Interviewer: The target is a polymerase nucleotidyl transferase domain-containing protein from Pseudomonadota, and the binder is a minibinder of 94 residues.
Target sequence: MHLSIAQARDALAALCRRHHIERLEVFGSAARGDDFKPQSDADLLVSFEPGYRVGLDEWDAARRDFEALLGRRVDLVQAGAVRNPFVLRQIERERELLYAA
Starting binder: SKEEIRKELRKKLEEIKKYLEKEVEEYHKKTGKPFKDIRPVINFLENEFNVKMLEVVEKIIEKDPSLREEVDELQLEIDKELDKFIRYLIKKYQ

The two are predicted to dock like this:
């Protein structure tokens, strides 16, 4: 896990509680830490609290808060939204836990 | 049957499209036009569509597991419908 993500763990947890996220994970280059450049997007896997309805406004607000915290663009992926088996297998290998409620 | 599954999937697909279009319309009213950054809108559309379609597909297979292969074959058509729908919304609200 890249240091910039690891150092933000407590602040990320606070954002998860604010945005009704019960589980947050990192994957991709930020998780591998080997090709994560200053301009790289951070790939985040999110699971929202059961019963919480996430619309576009809520999705965008969470994304903006994560981007402001991490100082970079964030690509949010909801658990269960990945249908490509090659991508899903890659995520399963790379995913690292940041927050769990 | 194959025809019944196609009708059910088409019905659910249209319901999902209506829901998603309403979400984009509400967001557009608040942010104005053109979208300053379209990437979060596309990101949401792909994620929410896939989550909702997975729920539909799982229910169909739960009721009749023998339909798994036919549902898998139809998913390619559903993916094309998603792409066309996203392009439609982008053009509408750009």
């Amino acid at each position: 896990m890249h240091l910039s993500i690891a150092q933000a763990r407590d602040a990320l947890a606070a954002l998860c509680r604010r945005h009704h996220i019960e589980r947050l994970e990192v994957f991709g280059s930020a998780a591998r830490g080997d090709d994560f450049k200053p301009q790289s997007d951070a790939d985040l896997l999110v699971s929202f609290e059961p019963g919480y309805r996430v619309g576009l406004d809520e999705w965008d607000a969470a994304r903006r808060d994560f981007e402001a915290l991490l100082g970079r663009r964030v690509d949010l992926v909801q658990a269960g939204a990945v249908r490509n088996p090659f991508v899903l297998r890659q995520i399963e290998r790379e995913r690292e836990l940041l927050y769990a409620a | 049957s194959k025809e019944e599954i196609r009708k059910e999937l088409r019905k659910k697909l249209e319901e999902i499209k209506k829901y998603l279009e309403k979400e984009v319309e509400e967001y557009h009213k608040k942010t104005g036009k053109p979208f300053k950054d379209i990437r979060p809108v596309i990101n949401f559309l792909e994620n929410e569509f896939n989550v909702k379609m997975l729920e539909v597909v799982e229910k169909i297979i739960e009721k009749d597991p023998s339909l798994r292969e036919e549902v898998d074959e139809l998913q390619l058509e559903i993916d094309k419908e998603l792409d066309k729908f996203i392009r439609y919304l982008i053009k509408k609200y750009q």
Every verdict on binding here rests on a score computed from a modelled interface, and the structures are modelled too; nothing has been measured. The first variant is F44M/Q75L. Phe44 is in the binder's helix 2 and Gln75 in its helix 3. What happens?

Designer: F44M/Q75L is predicted to diminish binding greatly, so the starting design remains the running best. There, Phe44 lies against the target's Gly55, Leu56 and Trp59, while Gln75 hydrogen-bonds to the target's Arg83. With both swaps in place, the model no longer settles on a reliable arrangement, and neither new side chain can be given a trustworthy contact. Methionine is greasy but has no aromatic ring, which may matter beside Trp59. Leucine cannot hydrogen-bond through its side chain, so either swap could be at fault.

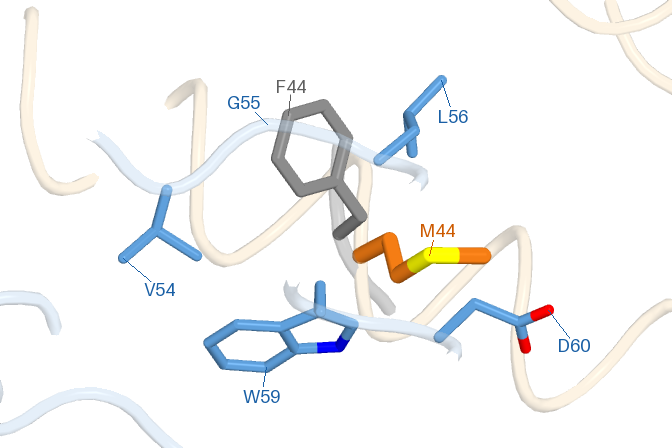
Close-up of F44M near the target's Val54, Gly55, Leu56, Trp59 and Asp60, with the old side chain in gray, the new one in orange and the target's residues in blue. In every panel, a dashed line is a polar contact in that particular model; some don't hold up in repeat predictions, and the text doesn't count them.

Interviewer: Now F44W, a single swap at that helix 2 position. How does it compare with the running best?

Designer: It is predicted to boost binding, and F44W is carried forward. Trp44 keeps phenylalanine's contacts with the target's Gly55, Leu56 and Trp59, and its side chain adds a hydrogen bond to the backbone of Val54. Elsewhere, the binder's Glu23 loses its hydrogen bond to the backbone of Leu56. A likely reason for the gain is that tryptophan offers a larger aromatic surface plus a polar group that phenylalanine lacks.

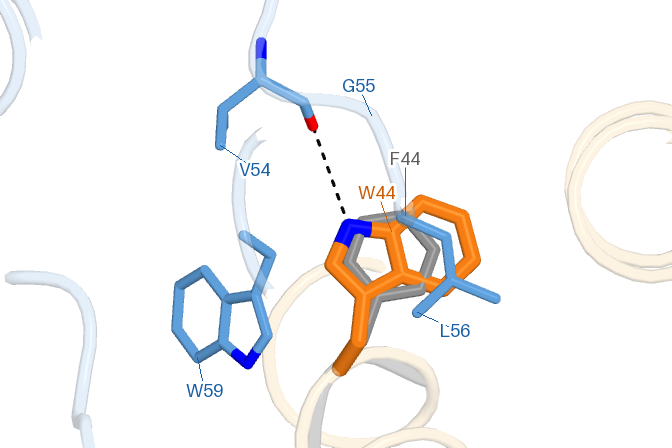
Close-up of F44W beside the target's Val54, Gly55, Leu56 and Trp59.

Interviewer: E23G/D37W changes a helix 1 residue and a loop residue, both acidic. What is the effect?

Designer: Binding is predicted to diminish, and neither swap is kept. In the running best, Glu23 forms a salt bridge with the target's Arg53, and Asp37 forms one with Arg73. Gly23 only grazes Leu56, and Trp37 finds no lasting partner on the target. Several neighboring contacts go as well, including the packing of the binder's Lys30 on Asp57. The plainest inference is that two negative charges facing two arginines have been given up, though the pair cannot show which loss costs more.

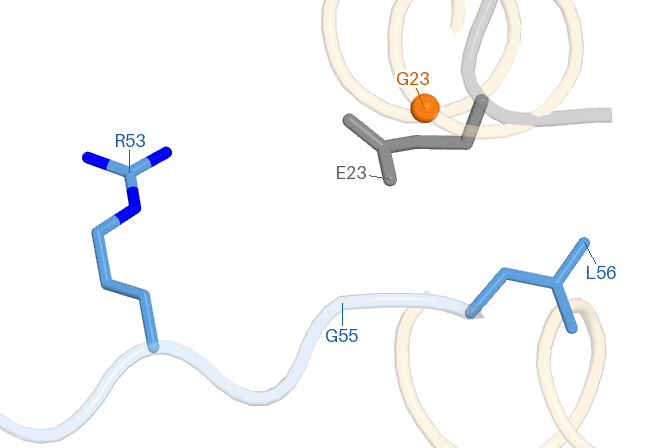
Close-up of E23G near the target's Arg53, Gly55 and Leu56.

Interviewer: Next, N43S/F49L, two swaps in helix 2. Asn43 is next door to Trp44. Where does this variant land?

Designer: It is predicted to leave binding about where it was, so the running best does not change. Asn43 hydrogen-bonds to Trp59, packs on it, and reaches the backbone of Leu76 with its side chain. Ser43 keeps only the hydrogen bond to Trp59. Residue 49 touches Arg83 lightly both before and after. The binder's Asp37 also loses its salt bridge with Arg73, while Pro40 gains packing on Asp60. Serine is small and still polar, which may be why so little is lost overall.

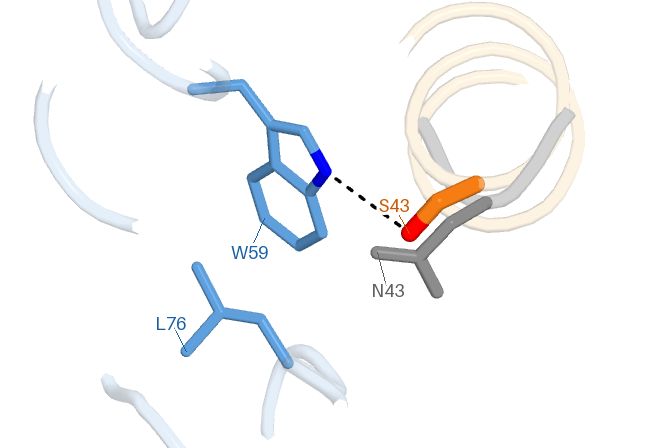
Close-up of N43S beside the target's Trp59 and Leu76.

Interviewer: N43S/M53I pairs the serine swap with a different one, further along helix 2. What does that do?

Designer: This variant is predicted to boost binding, and both swaps are carried forward. Here Ser43 retains two of asparagine's contacts, the hydrogen bond to Trp59 and the one to the backbone of Leu76, giving up only the packing on Trp59. Met53 had no steady contact, and Ile53 merely brushes Arg83. Pro40 now packs on Asp60, and the backbone of the binder's Gln75 hydrogen-bonds to Arg83. Serine can evidently do much of asparagine's polar work in the model, but the contacts don't reveal which swap brings the gain.

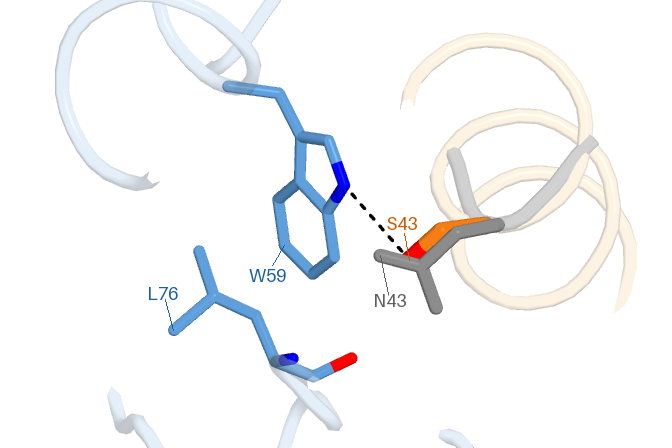
Close-up of N43S, from the variant with M53I, beside the target's Trp59 and Leu76.

Interviewer: W44L is a single swap, putting leucine where the running best has tryptophan. What follows?

Designer: Binding is predicted to diminish greatly, and tryptophan stays. Trp44 packs on the target's Gly55, Leu56 and Trp59 and hydrogen-bonds to the backbone of Val54. With Leu44, the modelled interface becomes too uncertain to assign that side chain any dependable contact. Since nothing else changes, the loss can be put down to this swap. Leucine is hydrophobic but smaller, with neither an aromatic ring nor a polar group, and that probably leaves the site poorly filled.

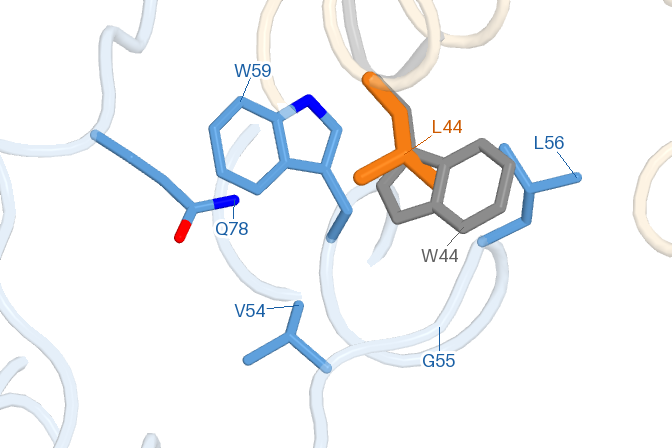
Close-up of W44L near the target's Val54, Gly55, Leu56, Trp59 and Gln78.

Interviewer: Y27L/K30L places two leucines one turn apart in helix 1. How does the variant fare?

Designer: A large predicted drop: the pair is expected to diminish binding severely, and it is dropped. Tyr27 packs on the target's Leu56 and Asp60 and hydrogen-bonds to Asp60, while Lys30 forms a salt bridge with Asp57. Leu27 still packs on Leu56 but loses Asp60, and Leu30 has no stable contact. This patch of the target carries two acidic residues, so swapping a hydroxyl and a positive charge for plain hydrocarbon is a reasonable explanation. The two losses cannot be told apart.

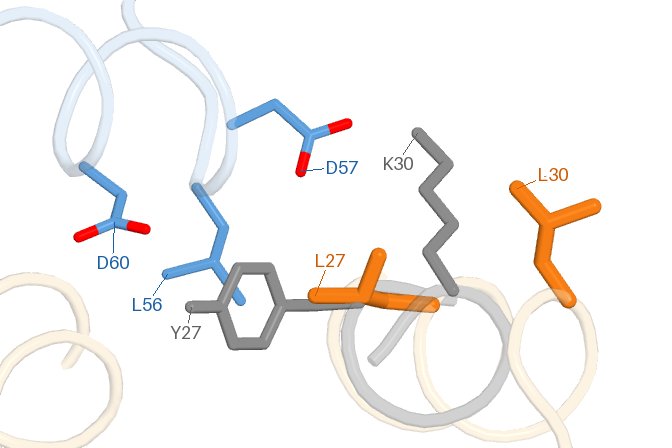
Close-up of Y27L and K30L beside the target's Leu56, Asp57 and Asp60.

Interviewer: R39L/S43L also brings in two leucines, this time in helix 2. What is the prediction?

Designer: It is predicted to diminish binding greatly, leaving the running best in place. Arg39 packs on the target's Arg73 despite the like charges of Arg63 and Arg73 nearby; Leu39 scarcely reaches Arg73. Ser43 gives up its hydrogen bonds to Trp59 and to the backbone of Leu76, and Leu43 just skims Asp75. New contacts from Glu48 to Gln78 and from Leu54 to Gly80 do not make up for this. Leucine cannot replace serine's hydrogen bonds, which may be the main cost, but R39L could contribute too.

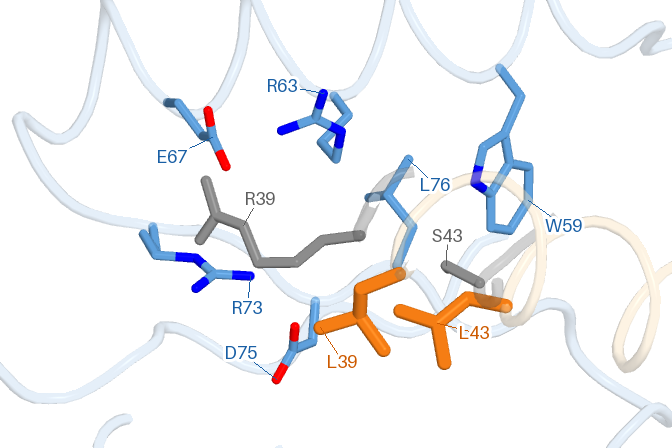
Close-up of R39L and S43L near the target's Trp59, Arg63, Arg73 and Leu76.

Interviewer: E23L/K30Q takes the charge off two helix 1 positions. What comes of it?

Designer: The variant is predicted to diminish binding, and the running best stands. Glu23 loses its salt bridge with the target's Arg53, Lys30 loses its own with Asp57, and neither Leu23 nor Gln30 settles into a lasting contact. The interface shifts in response: Tyr27 turns from Asp60 to Asp57, and the binder's Lys33 forms a new salt bridge with Asp57. The simplest inference is that these neutral side chains cannot replace the two charge pairs, though the swaps cannot be judged separately.

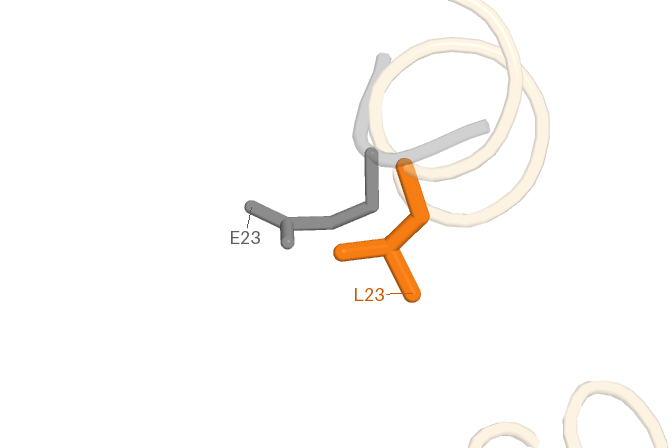
Close-up of E23L, with the old binder laid onto the new pose and no target residue near enough to be drawn.

Interviewer: W44V/V51M changes two helix 2 residues that face the target. What happens?

Designer: Binding is predicted to diminish greatly, and neither swap survives. Trp44 has its packing on Gly55, Leu56 and Trp59 and its hydrogen bond to the backbone of Val54, while Val51 packs on Gln78 and Ala81. In the variant, neither Val44 nor Met51 has a contact the model can support with confidence. Valine is much smaller than tryptophan and not aromatic, a likely cause given what W44L did alone. The effect of V51M remains unknown.

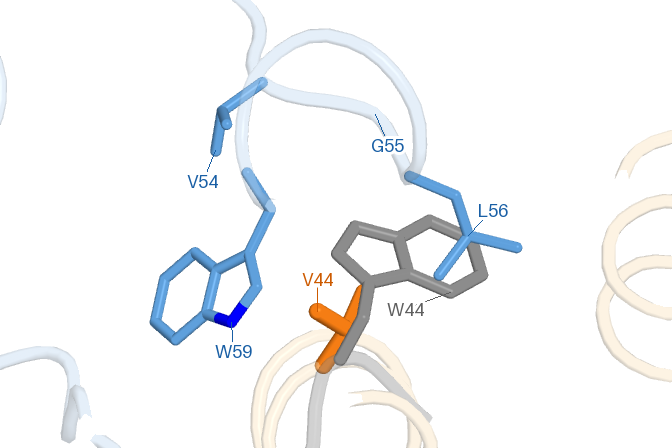
Close-up of W44V beside the target's Val54, Gly55, Leu56 and Trp59.

Interviewer: V41F is a single swap to a larger, aromatic side chain near the start of helix 2. Does it change the picture?

Designer: It is predicted to diminish binding, so Val41 is retained. Valine packs on the target's Leu56, but the bigger phenylalanine only glances against it. Around it, Tyr27 moves its contacts from Asp60 to Asp57, and Arg39 no longer packs on Arg73. Glu48 gains a hydrogen bond to Gln78, without rescuing the prediction. Perhaps the space beside Leu56 suits a compact side chain better than a bulky ring.

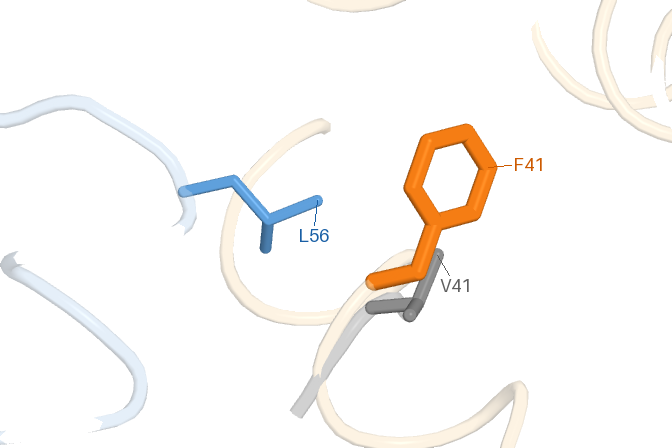
Close-up of V41F near the target's Leu56.

Interviewer: Y19V/N50E joins a helix 1 swap to one in helix 2, where a neutral amide becomes an acid. What is the result?

Designer: The pair is predicted to diminish binding greatly, and it is not kept. Tyr19 makes only light contact with the target's Arg53, and Val19 makes none that lasts. Asn50 hydrogen-bonds to Arg83 and to the backbone of Ala81, packing on both residues. Glu50 keeps the packing and gains a salt bridge with Arg83, yet loses the bond to Ala81's backbone. One inference is that the added charge doesn't pay for that lost hydrogen bond, but Y19V may share the blame.

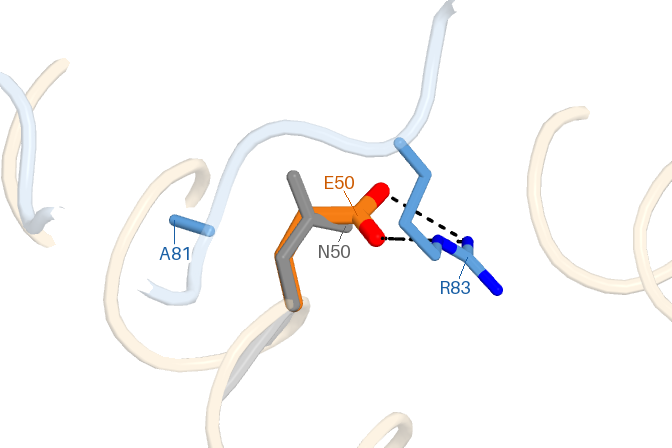
Close-up of N50E beside the target's Ala81 and Arg83.

Interviewer: Y19Q changes helix 1 alone. What does it do to the running best?

Designer: Binding is predicted to stay about level, and the running best keeps its tyrosine. Gln19 drops the faint contact with Arg53 and finds nothing steady instead. Glu48 gains a hydrogen bond to Gln78, and Tyr27 loses its packing on Asp60. Tyr19 had little contact to lose, which probably explains the small effect. That makes N50E the likelier culprit in the previous variant, though valine and glutamine are not the same test.

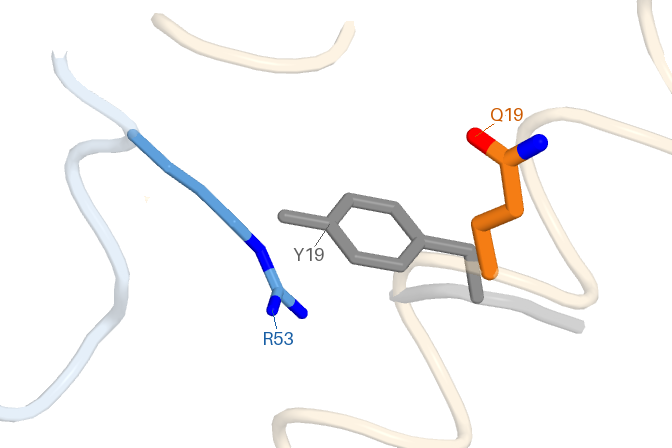
Close-up of Y19Q near the target's Arg53.

Interviewer: E23N/K52L swaps an acid for an amide in helix 1 and a lysine for leucine in helix 2. How does it turn out?

Designer: It is predicted to boost binding, and both swaps are carried forward. Glu23 gives up its salt bridge with the target's Arg53, but the side chain of Asn23 hydrogen-bonds to the backbone of Leu56. Lys52 had no steady contact, whereas Leu52 packs on Arg53. Glu48 now forms a salt bridge with Arg53 and a hydrogen bond to Gln78, and Tyr27 adds packing on Asp57. Removing lysine's positive charge near Arg53 may help, but the two swaps' shares can't be separated.

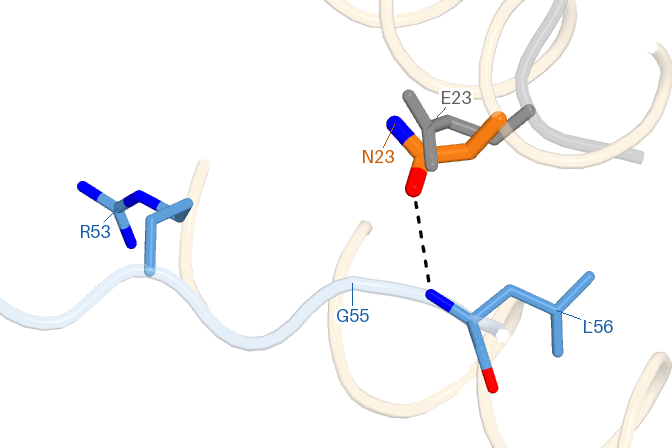
Close-up of E23N beside the target's Arg53, Gly55 and Leu56.

Interviewer: W44L/E48I makes two helix 2 positions aliphatic. What is predicted?

Designer: Binding is predicted to diminish greatly, and the running best holds. It loses Trp44's packing on Gly55, Leu56 and Trp59 and its hydrogen bond to Val54's backbone, along with Glu48's links to Arg53 and Gln78. The model gives no trustworthy placement for either new side chain. Losing the large aromatic is the likelier cause, since W44L alone was similarly damaging in an earlier background. Isoleucine also lacks glutamate's charge and polarity, so E48I may add to the harm.

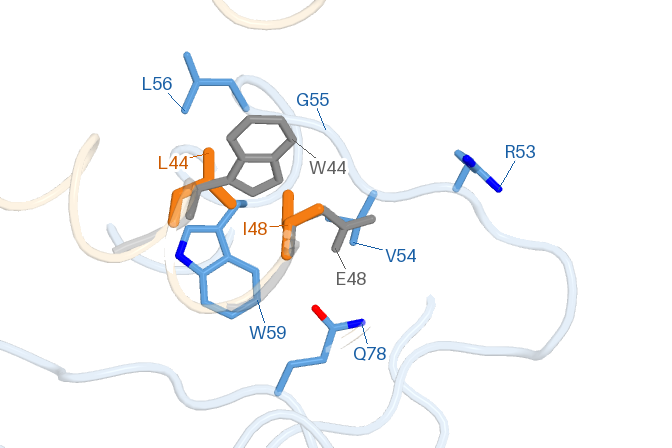
Close-up of W44L and E48I near the target's Arg53, Leu56, Trp59 and Gln78.

Interviewer: E48Q/L76K keeps residue 48 polar but neutral, and puts a lysine in helix 3. What changes?

Designer: Very little: binding is predicted to be essentially unaffected, and neither swap is adopted. Gln48 keeps the hydrogen bond to the target's Gln78 but loses the salt bridge with Arg53. Residue 76 has no steady contact as leucine or as lysine. Trp44 gains a hydrogen bond to the backbone of Gly55, and Asn47 packs on Gln78. Glutamine's retained polarity may be enough here.

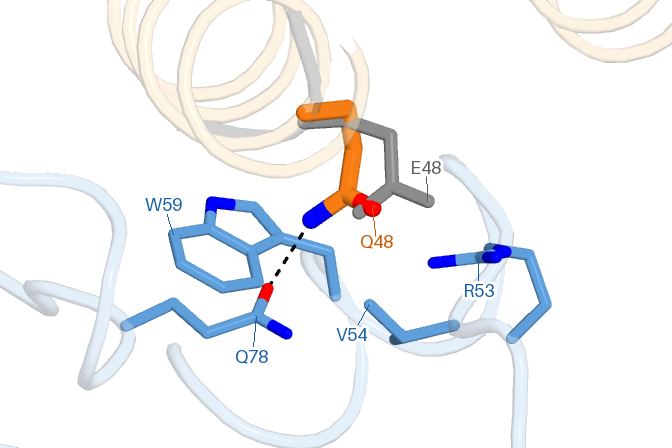
Close-up of E48Q, from the variant with L76K, near the target's Arg53, Val54, Trp59 and Gln78.

Interviewer: And E48Q/L82F, with the second swap further along helix 3?

Designer: This variant, too, is predicted to leave binding much the same, so the running best is unchanged. Gln48 again holds Gln78 without the salt bridge to Arg53, and residue 82 is away from any steady contact before and after. The same gains appear at Trp44 and Asn47, but Gln75 loses its hydrogen bond to Arg83. The contacts lost and gained may roughly cancel.

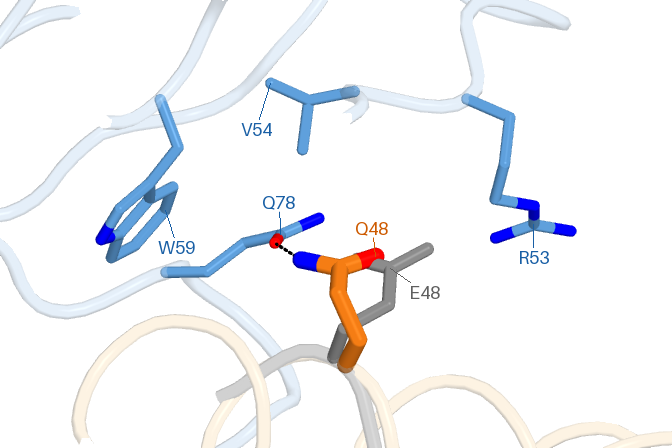
Close-up of E48Q, from the variant with L82F, near the target's Arg53, Val54, Trp59 and Gln78.

Interviewer: Which design comes out best overall?

Designer: The one carrying E23N/N43S/F44W/K52L/M53I, which is predicted to bind far better than the starting design.
Final binder: SKEEIRKELRKKLEEIKKYLEKNVEEYHKKTGKPFKDIRPVISWLENEFNVLILEVVEKIIEKDPSLREEVDELQLEIDKELDKFIRYLIKKYQ

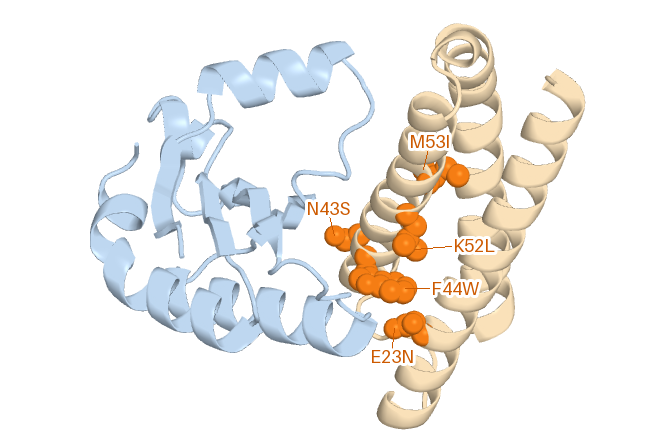
The whole final complex, with the target in pale blue, the binder in pale orange and the side chains that differ from the start as orange spheres.

Interviewer: What does this target want from a binder?

Designer: Above all, the predictions favor a large aromatic at position 44, against the target's Gly55, Leu56 and Trp59. Tryptophan is preferred to phenylalanine, and leucine fails even as a lone swap. Beside it, position 43 seems to want a small polar side chain that can hydrogen-bond to Trp59; leucine did badly there, though only alongside R39L. Position 41 favors compact valine over phenylalanine.

In helix 1, Tyr27 and Lys30 suit the acidic pair Asp57 and Asp60, and the predictions advise against making both greasy. Position 23 looks best with a polar side chain, and asparagine can serve without a salt bridge, although its gain came together with K52L. At position 50, asparagine appears safer than glutamate, with some doubt because Y19V came along.

Charge pairs deserve no automatic credit. Glu48's salt bridge with Arg53 seems dispensable if glutamine keeps the position polar, and Glu50's new one with Arg83 did not rescue its variant. What the predictions most consistently punish is losing the aromatic at 44.